Target, the bacterial antitoxin HigA (an addiction module antidote protein): MRKKRLEAIHPGEVLLEEFLKPMDLSQNRLALDISVPPRRINEIVLGKRSITADTALRLSAYFGTSARFWMGLQSQYDLDVKAAELGNRLTREVNPRENANRKDGRRPGRKQQVA

Starting nanobody: QVQLVESGGALVQPGGSLRLSCAASGFTVSKAYMRWYRQAPGKEREWVAAITAFRGRKTYEDSVKGRFTISRDDARNTVYLQMNSLKPEDTAVYYCAALVFYFSGGGLSVSPSLHWGQGTQVTVSS

Predicted structure:
């Protein structure tokens, strides 16, 4: 399963728990059905490999999701991991453009400045 | 606005039971991958249980299997963690987390986001 217990949720966990397990679908059967090496699926499920656009398109065709669903999951994971790694460095190192515009009397923008 | 509010944490004797609640707003719990985590003093946050958006499949960390049960009540938009046979090592702050999916009748639009509650303290002590 996962080797690291982080708050971020790898898209491979979603693939395993939301798709493969409920459908009683093995990783090998998935790999065969979407014409990729079984190792690719296994590494994604273990959180060792990112979902690329190629894999996202194959999964979307197979499961009937959009490819953007898979790419979105990967993007969220990447942002969650990097945000945890950066900690407060982002706030220290980046001056939001909105602060330069505060003379206009506008209230602050979105709650999230990343993503 | 997505919010998760945990409740039900308490001081309980070993062998006792508690039910934690995670009330959700801003999304429907049946359309999210919902997880419980816990963090004991001085330790990293660890996964405890999950319930899937599709078909509500439940999974558990090995140390809580057979003792804890995750469930959800779609009418109340709430996820529960029933904790039985509690042990001192279950002492922790318990957090609810949601990976929120957006599904439409015409297709899936993905803007997944991971949200956390504030936590509720469970203490198992004599």
């Amino acid at each position: 399963m996962r080797k690291k217990r982080l708050e971020a949720i790898h898209p491979g966990e979603v693939l395993l728990e939301e798709f493969l397990k409920p459908m009683d679908l093995s990783q090998n059967r998935l790999a065969l059905d979407i014409s990729v090496p079984p190792r690719r699926i296994n590494e994604i499920v273990l959180g060792k490999r990112s979902i690329t656009a190629d894999t996202a398109l194959r999964l979307s065709a197979y499961f009937g999701t959009s490819a953007r669903f898979w790419m979105g999951l990967q993007s969220q994971y990447d942002l969650d991991v990097k945000a945890a790694e950066l900690g407060n460095r982002l706030t220290r190192e980046v001056n939001p453009r909105e602060n330069a515009n505060r003379k206009d009397g506008r209230r602050p923008g979105r709650k999230q400045q990343v993503a | 606005q997505v919010q998760l509010v945990e409740s039900g944490g308490a001081l309980v004797q070993p062998g006792g039971s508690l039910r934690l609640s995670c009330a959700a707003s801003g999304f429907t719990v049946s359309k999210a991958y919902m997880r419980w985590y816990r963090q004991a003093p001085g330790k990293e946050r660890e996964w405890v249980a999950a319930i899937t958006a599709f078909r509500g499949r439940k999974t558990y960390e090995d140390s809580v299997k057979g003792r804890f049960t995750i469930s959800r009540d779609d009418a109340r938009n709430t996820v529960y963690l029933q904790m039985n046979s509690l042990k001192p090592e279950d002492t922790a702050v318990y957090y609810c987390a949601a990976l929120v999916f957006y599904f439409s009748g015409g297709g899936l639009s993905v803007s997944p986001s991971l949200h956390w509650g504030q936590g509720t303290q469970v203490t198992v002590s004599s």

The site on HigA combined a charged helical stretch, bearing Glu13, Glu17 and Glu18, with a hydrophobic surface formed by Ile9, Val14, Phe69 and Leu73. Target loops around Glu7 and Thr65 completed it. The nanobody met the glutamates with CDR1 and CDR2, the hydrophobic surface and Thr65 with CDR3, and Glu7 with its framework. Residues are numbered sequentially along each chain, not by an antibody scheme.

All structures and effects on binding were computed, not measured. Each step was compared with the reference, meaning the best design up to that point.

The first mutation, Y33H in CDR1, gave a predicted loss. The binder's Tyr33 had hydrogen-bonded to target Glu13 and lain against all three glutamates. The histidine variant could not be placed reliably on the target, so its contacts were unknown. A shorter ring plausibly lacked the reach of the tyrosine hydroxyl.

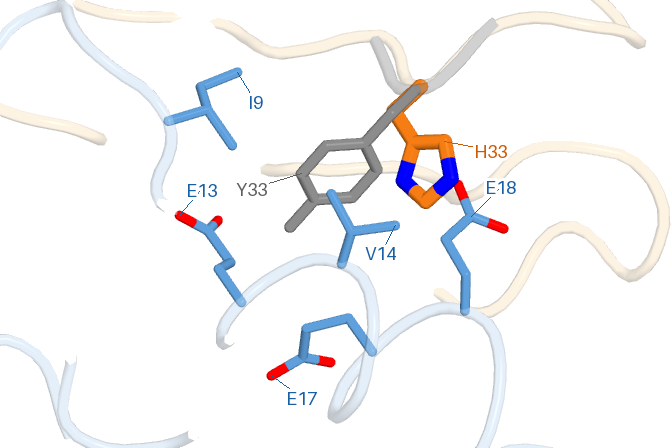
Y33H overlaid on the reference pose near target Glu13, Glu17 and Glu18, with the old side chain gray, the new one orange and target residues blue. Dashes in these pictures mark polar contacts in a single prediction; a bond that most other predictions lack is treated as absent in the text.

With R35D and L99W together, the modelled interface deteriorated. The binder's Arg35 had formed a salt bridge with target Glu13, while Leu99 in CDR3 rested on target Ile9 and Leu73. No dependable complex emerged. Aspartate could not pair with a glutamate as arginine had, and tryptophan may have been too bulky, but the two effects could not be separated.

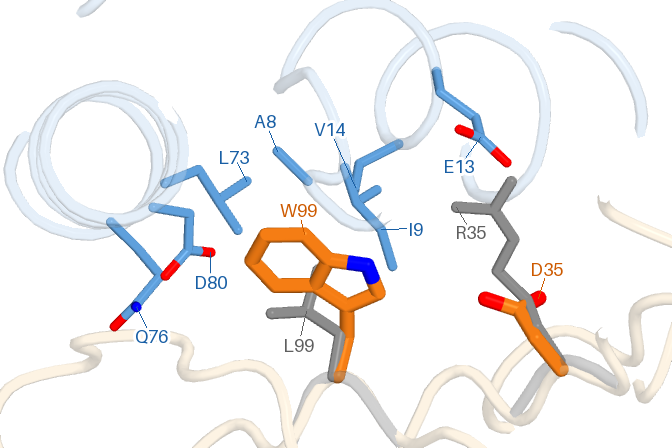
R35D and L99W overlaid on the reference pose, with target Ile9, Glu13 and Leu73.

Combining R35D with R55Q was predicted to weaken binding. Besides removing the salt bridge, this replaced a CDR2 arginine that had donated a hydrogen bond to the backbone of target Pro22. The variant's placement was uncertain, and the glutamine's own effect remained unknown.

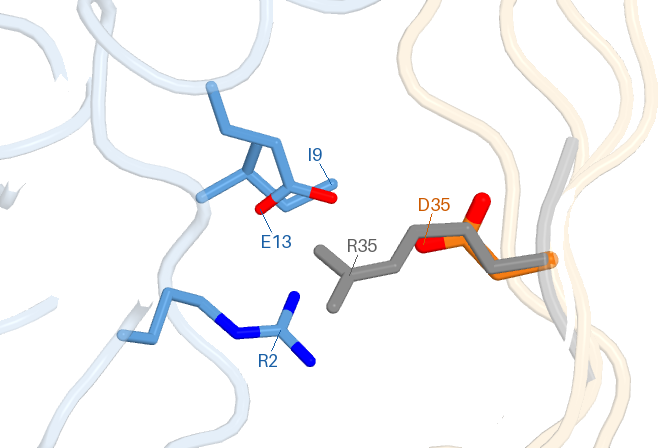
R35D overlaid on the reference pose, beside target Ile9 and Glu13.

The next step, R35G with T52P, brought a large predicted loss. Glycine left no side chain to reach target Glu13. Proline replaced a threonine that had sat against target Glu17 and Glu18, and its restricted backbone might have distorted CDR2. Neither explanation could be checked, because the binding geometry was unresolved.

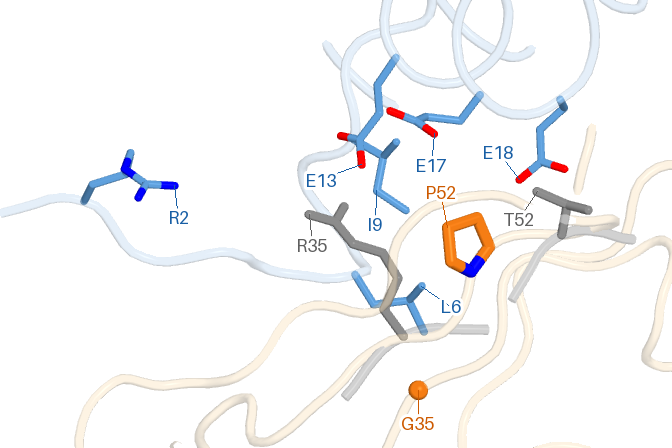
R35G and T52P, with target Glu13, Glu17 and Glu18.

F54R in CDR2 left predicted binding about the same, and was not kept. The binder's Phe54 had touched target Glu18 and hydrogen-bonded to it through its own backbone, whereas arginine found no lasting partner. Elsewhere, small changes ran both ways: binder Tyr37 gained contact with target Glu7, for example, while Tyr33 lost contact with target Glu17. Placing a positive charge near a glutamate did not by itself create a salt bridge.

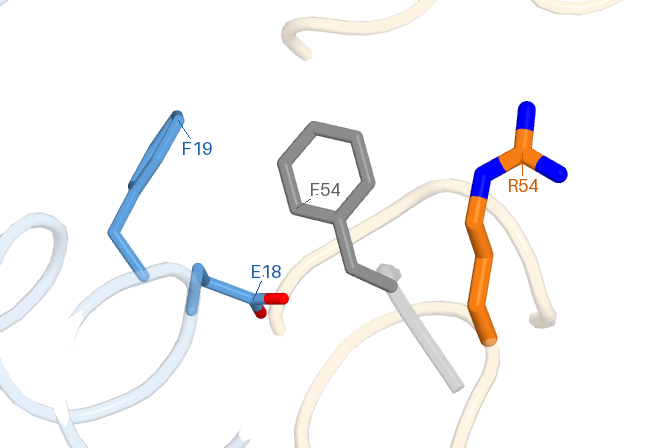
F54R beside target Glu18 and Phe19.

After L99Y, the modelled interaction got weaker. Leucine had offered a compact, nonpolar surface to target Ile9 and Leu73, and the tyrosine variant had no trustworthy pose. This suggested that a large aromatic ring fitted poorly here, which was also consistent with the earlier tryptophan pair.

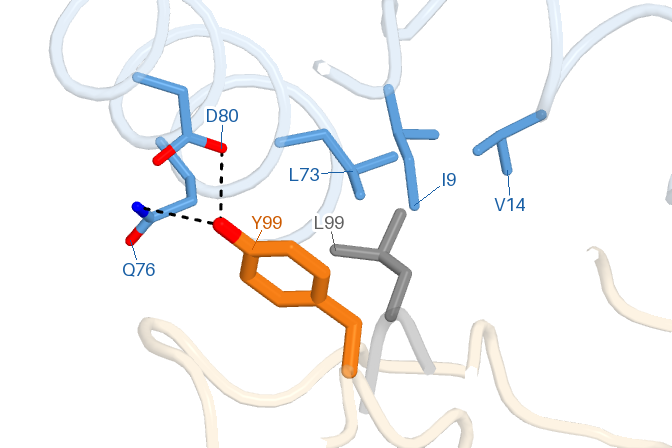
L99Y among target Ile9, Val14 and Leu73.

Two CDR3 mutations, V110I and L114I, together produced a predicted loss. The binder's Val110 had only grazed target Ser66, Arg68 and Phe69, while Leu114 lay against target Ile9. The new contacts could not be established. Both mutations preserved hydrophobic character, so size or branching at one or both positions was the likelier problem.

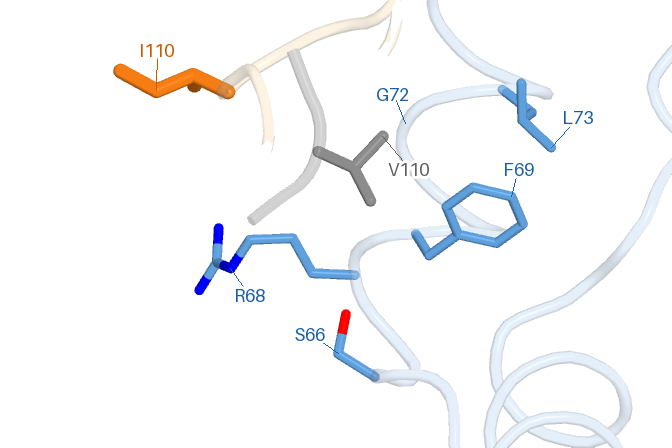
V110I overlaid on the reference pose, near target Ser66, Arg68 and Phe69.

When V100I and F103R were introduced in CDR3, the modelled interface deteriorated. Neither original residue had held a steady contact with HigA, and the variant did not settle into a reliable complex. The contacts did not explain this result, though an effect on loop shape was possible.

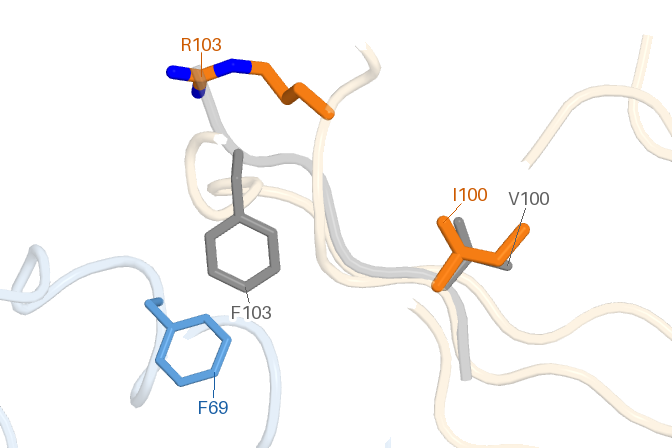
V100I and F103R, with target Phe69.

R35T on its own was predicted to weaken binding greatly. Threonine was short and neutral, unable to replace the salt bridge to target Glu13, and no convincing pose was found. As a single mutation, it showed that the modelled interface depended on the binder's Arg35.

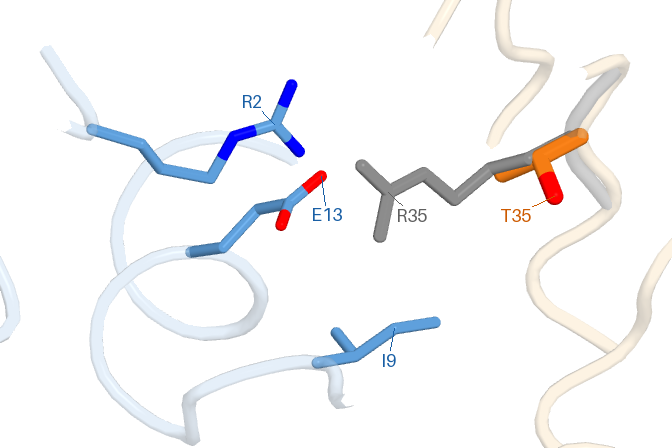
R35T overlaid on the reference pose, near target Ile9 and Glu13.

In CDR2, R57W led to a predicted loss. The binder's Arg57 had lain against target Lys21 and Pro22. A rigid indole may have followed that surface less well than a flexible chain, although the variant's geometry was too uncertain to tell.

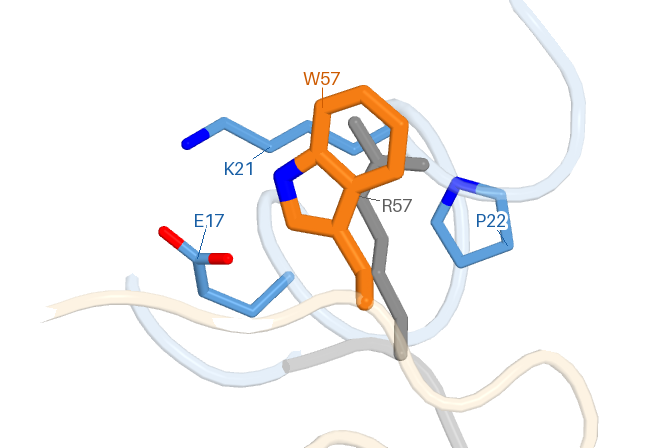
R57W beside target Glu17, Lys21 and Pro22.

With R35K, the modelled interaction became weaker. Lysine retained the positive charge that had paired with target Glu13, yet the complex was no longer well defined. Charge alone was apparently insufficient, and arginine's longer reach and flat, hydrogen-bonding guanidinium group probably mattered too.

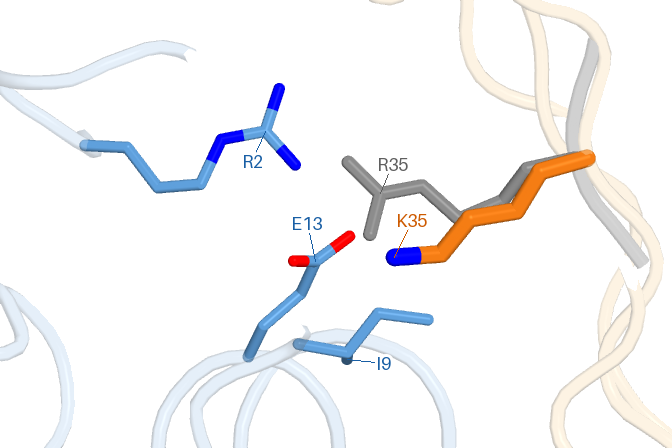
R35K overlaid on the reference pose, with target Ile9 and Glu13.

R35E caused a large predicted loss. It put an acid where arginine had paired with target Glu13, and left no credible pose. Repulsion may have contributed, but it was hardly the whole explanation: neutral threonine had also cost heavily, and the aspartate pairs less. What all of them shared was the missing arginine.

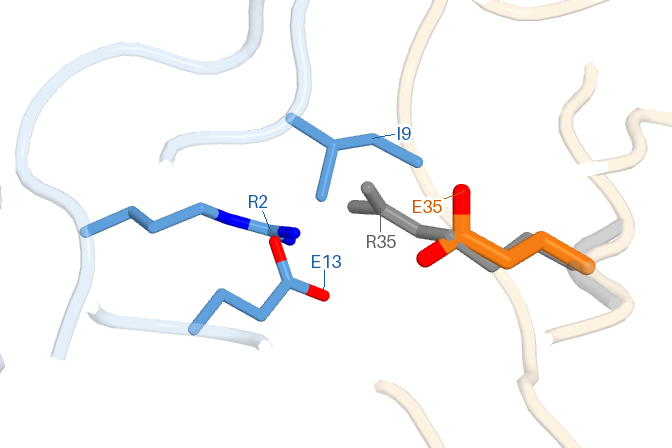
R35E overlaid on the reference pose, beside target Ile9 and Glu13.

G107K in CDR3 gave a large predicted gain and became the reference. Glycine had made no lasting contact, whereas lysine lay against target Thr65 and Ser66. The pose shifted, adding a hydrogen bond between the backbones of binder Leu108 and target Gly64. Framework Tyr37 also met target Glu7 and hydrogen-bonded to its backbone. The lysine formed no salt bridge, so the benefit probably came from added packing and a better-seated loop, perhaps helped by losing glycine's flexibility.

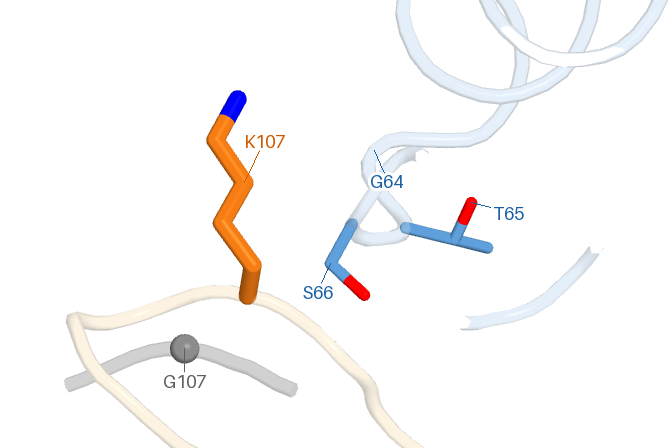
G107K beside target Gly64, Thr65 and Ser66.

Against this reference, R35Y made the modelled interface deteriorate sharply. The binder's Arg35 had now been touching target Ile9 as well as pairing with Glu13. Tyrosine offered bulk and a hydroxyl but no positive charge, and the variant could not be positioned with confidence. Size, like charge, seemed an incomplete substitute for arginine.

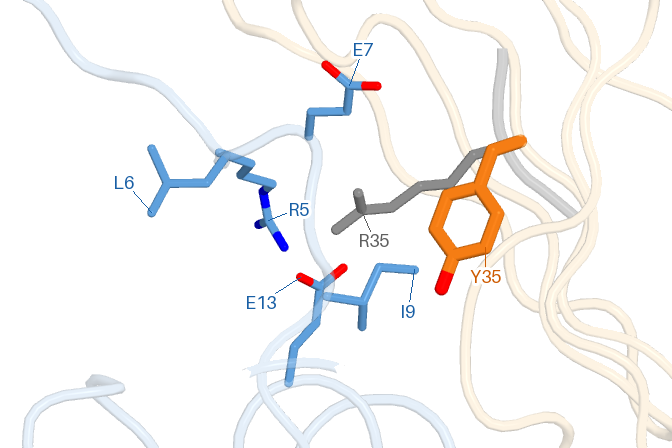
R35Y overlaid on the reference pose, with target Glu7, Ile9 and Glu13.

K58P in CDR2 was predicted to strengthen binding, and was carried forward with G107K. Neither lysine nor proline made a steady contact with HigA. The only new feature was that binder Arg35 came close to the like-charged target Arg5, which did not explain a gain. Proline may have stiffened the binder in a useful shape.

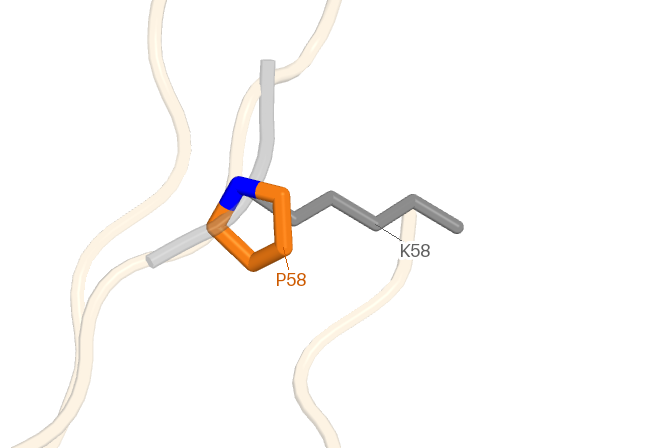
K58P, with no target residue near enough to be drawn.

T59I with S109R left the modelled interaction essentially unchanged, so the reference stayed. In CDR2, threonine's hydrogen bond to target Arg5 gave way to isoleucine packing against target Glu17. In CDR3, serine had only brushed the target, whereas arginine rested on Ser66 but approached the positive Arg68. Binder Arg57 and Leu114 gained hydrogen bonds to target Glu17 and Gln76, respectively, and binder Arg35 was no longer close to target Arg5. Benefits and costs plausibly cancelled.

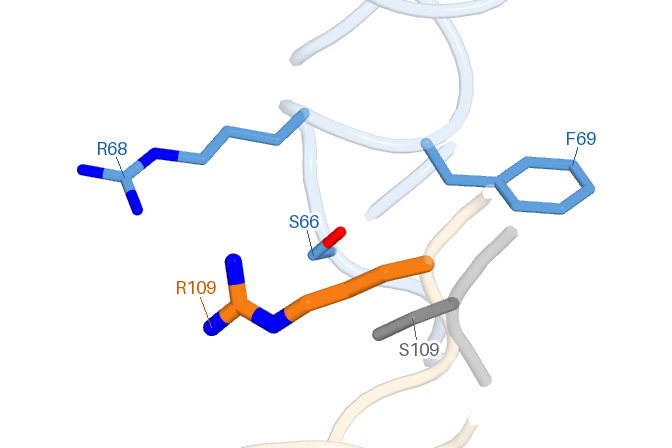
S109R near target Ser66, Arg68 and Phe69.

With F54I and S113Q, the modelled interface improved, and both were kept. In the reference, binder Phe54 no longer held a steady contact. Isoleucine restored the backbone hydrogen bond to target Glu18 and lay against Pro22, whose nonpolar ring may have suited it better than the arginine tried earlier. In CDR3, glutamine exchanged serine's hydrogen bond to target Gln76 for packing against the same residue. Neither mutation was tested alone, so the gain belonged to the pair.

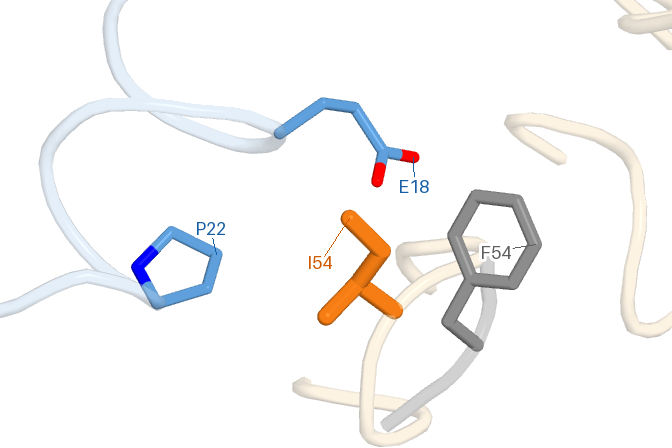
F54I beside target Glu18 and Pro22.

The best design carried F54I, K58P, G107K and S113Q, with a confidently modelled interface and a large predicted gain over the start: QVQLVESGGALVQPGGSLRLSCAASGFTVSKAYMRWYRQAPGKEREWVAAITAIRGRPTYEDSVKGRFTISRDDARNTVYLQMNSLKPEDTAVYYCAALVFYFSGGKLSVSPQLHWGQGTQVTVSS

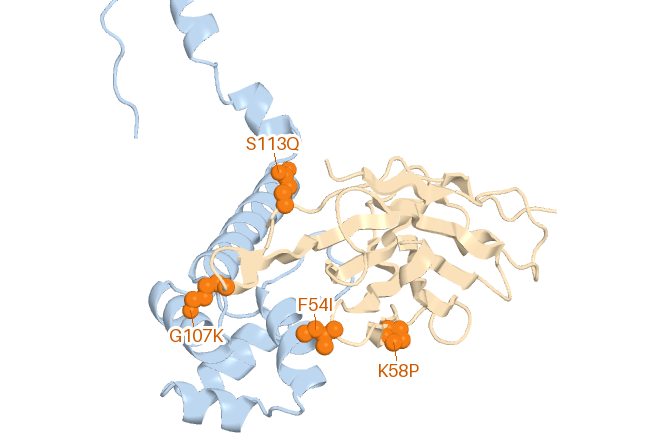
The whole final complex, with the target pale blue, the binder pale orange and the side chains changed by F54I, K58P, G107K and S113Q as orange spheres.

At the target's acidic helix, the predictions favored arginine at binder position 35 and tyrosine at 33, both bonded to Glu13. In the final model, Arg35 also hydrogen-bonded to the backbone of target Leu6 and Glu7. CDR2 supplied backbone hydrogen bonds to target Glu18, a nonpolar Ile54 against target Pro22, and a flexible Arg57 paired with target Glu17. Proline was favored at 58 without any steady contact, while framework Tyr37, Arg45 and Trp116 surrounded target Glu7.

On the hydrophobic surface, the favored design used nonpolar CDR3 side chains: Leu99, Phe101, Leu108, Val110 and Leu114. Along the target loop from Gly64 to Ser66, the predictions preferred lysine to glycine at binder position 107, together with backbone pairing by Leu108. They argued against replacing Arg35, even with lysine, and against histidine at 33 or large aromatic rings at 57 and 99. Arginine introduced at 54, or as part of a pair at 103 or 109, brought no predicted gain.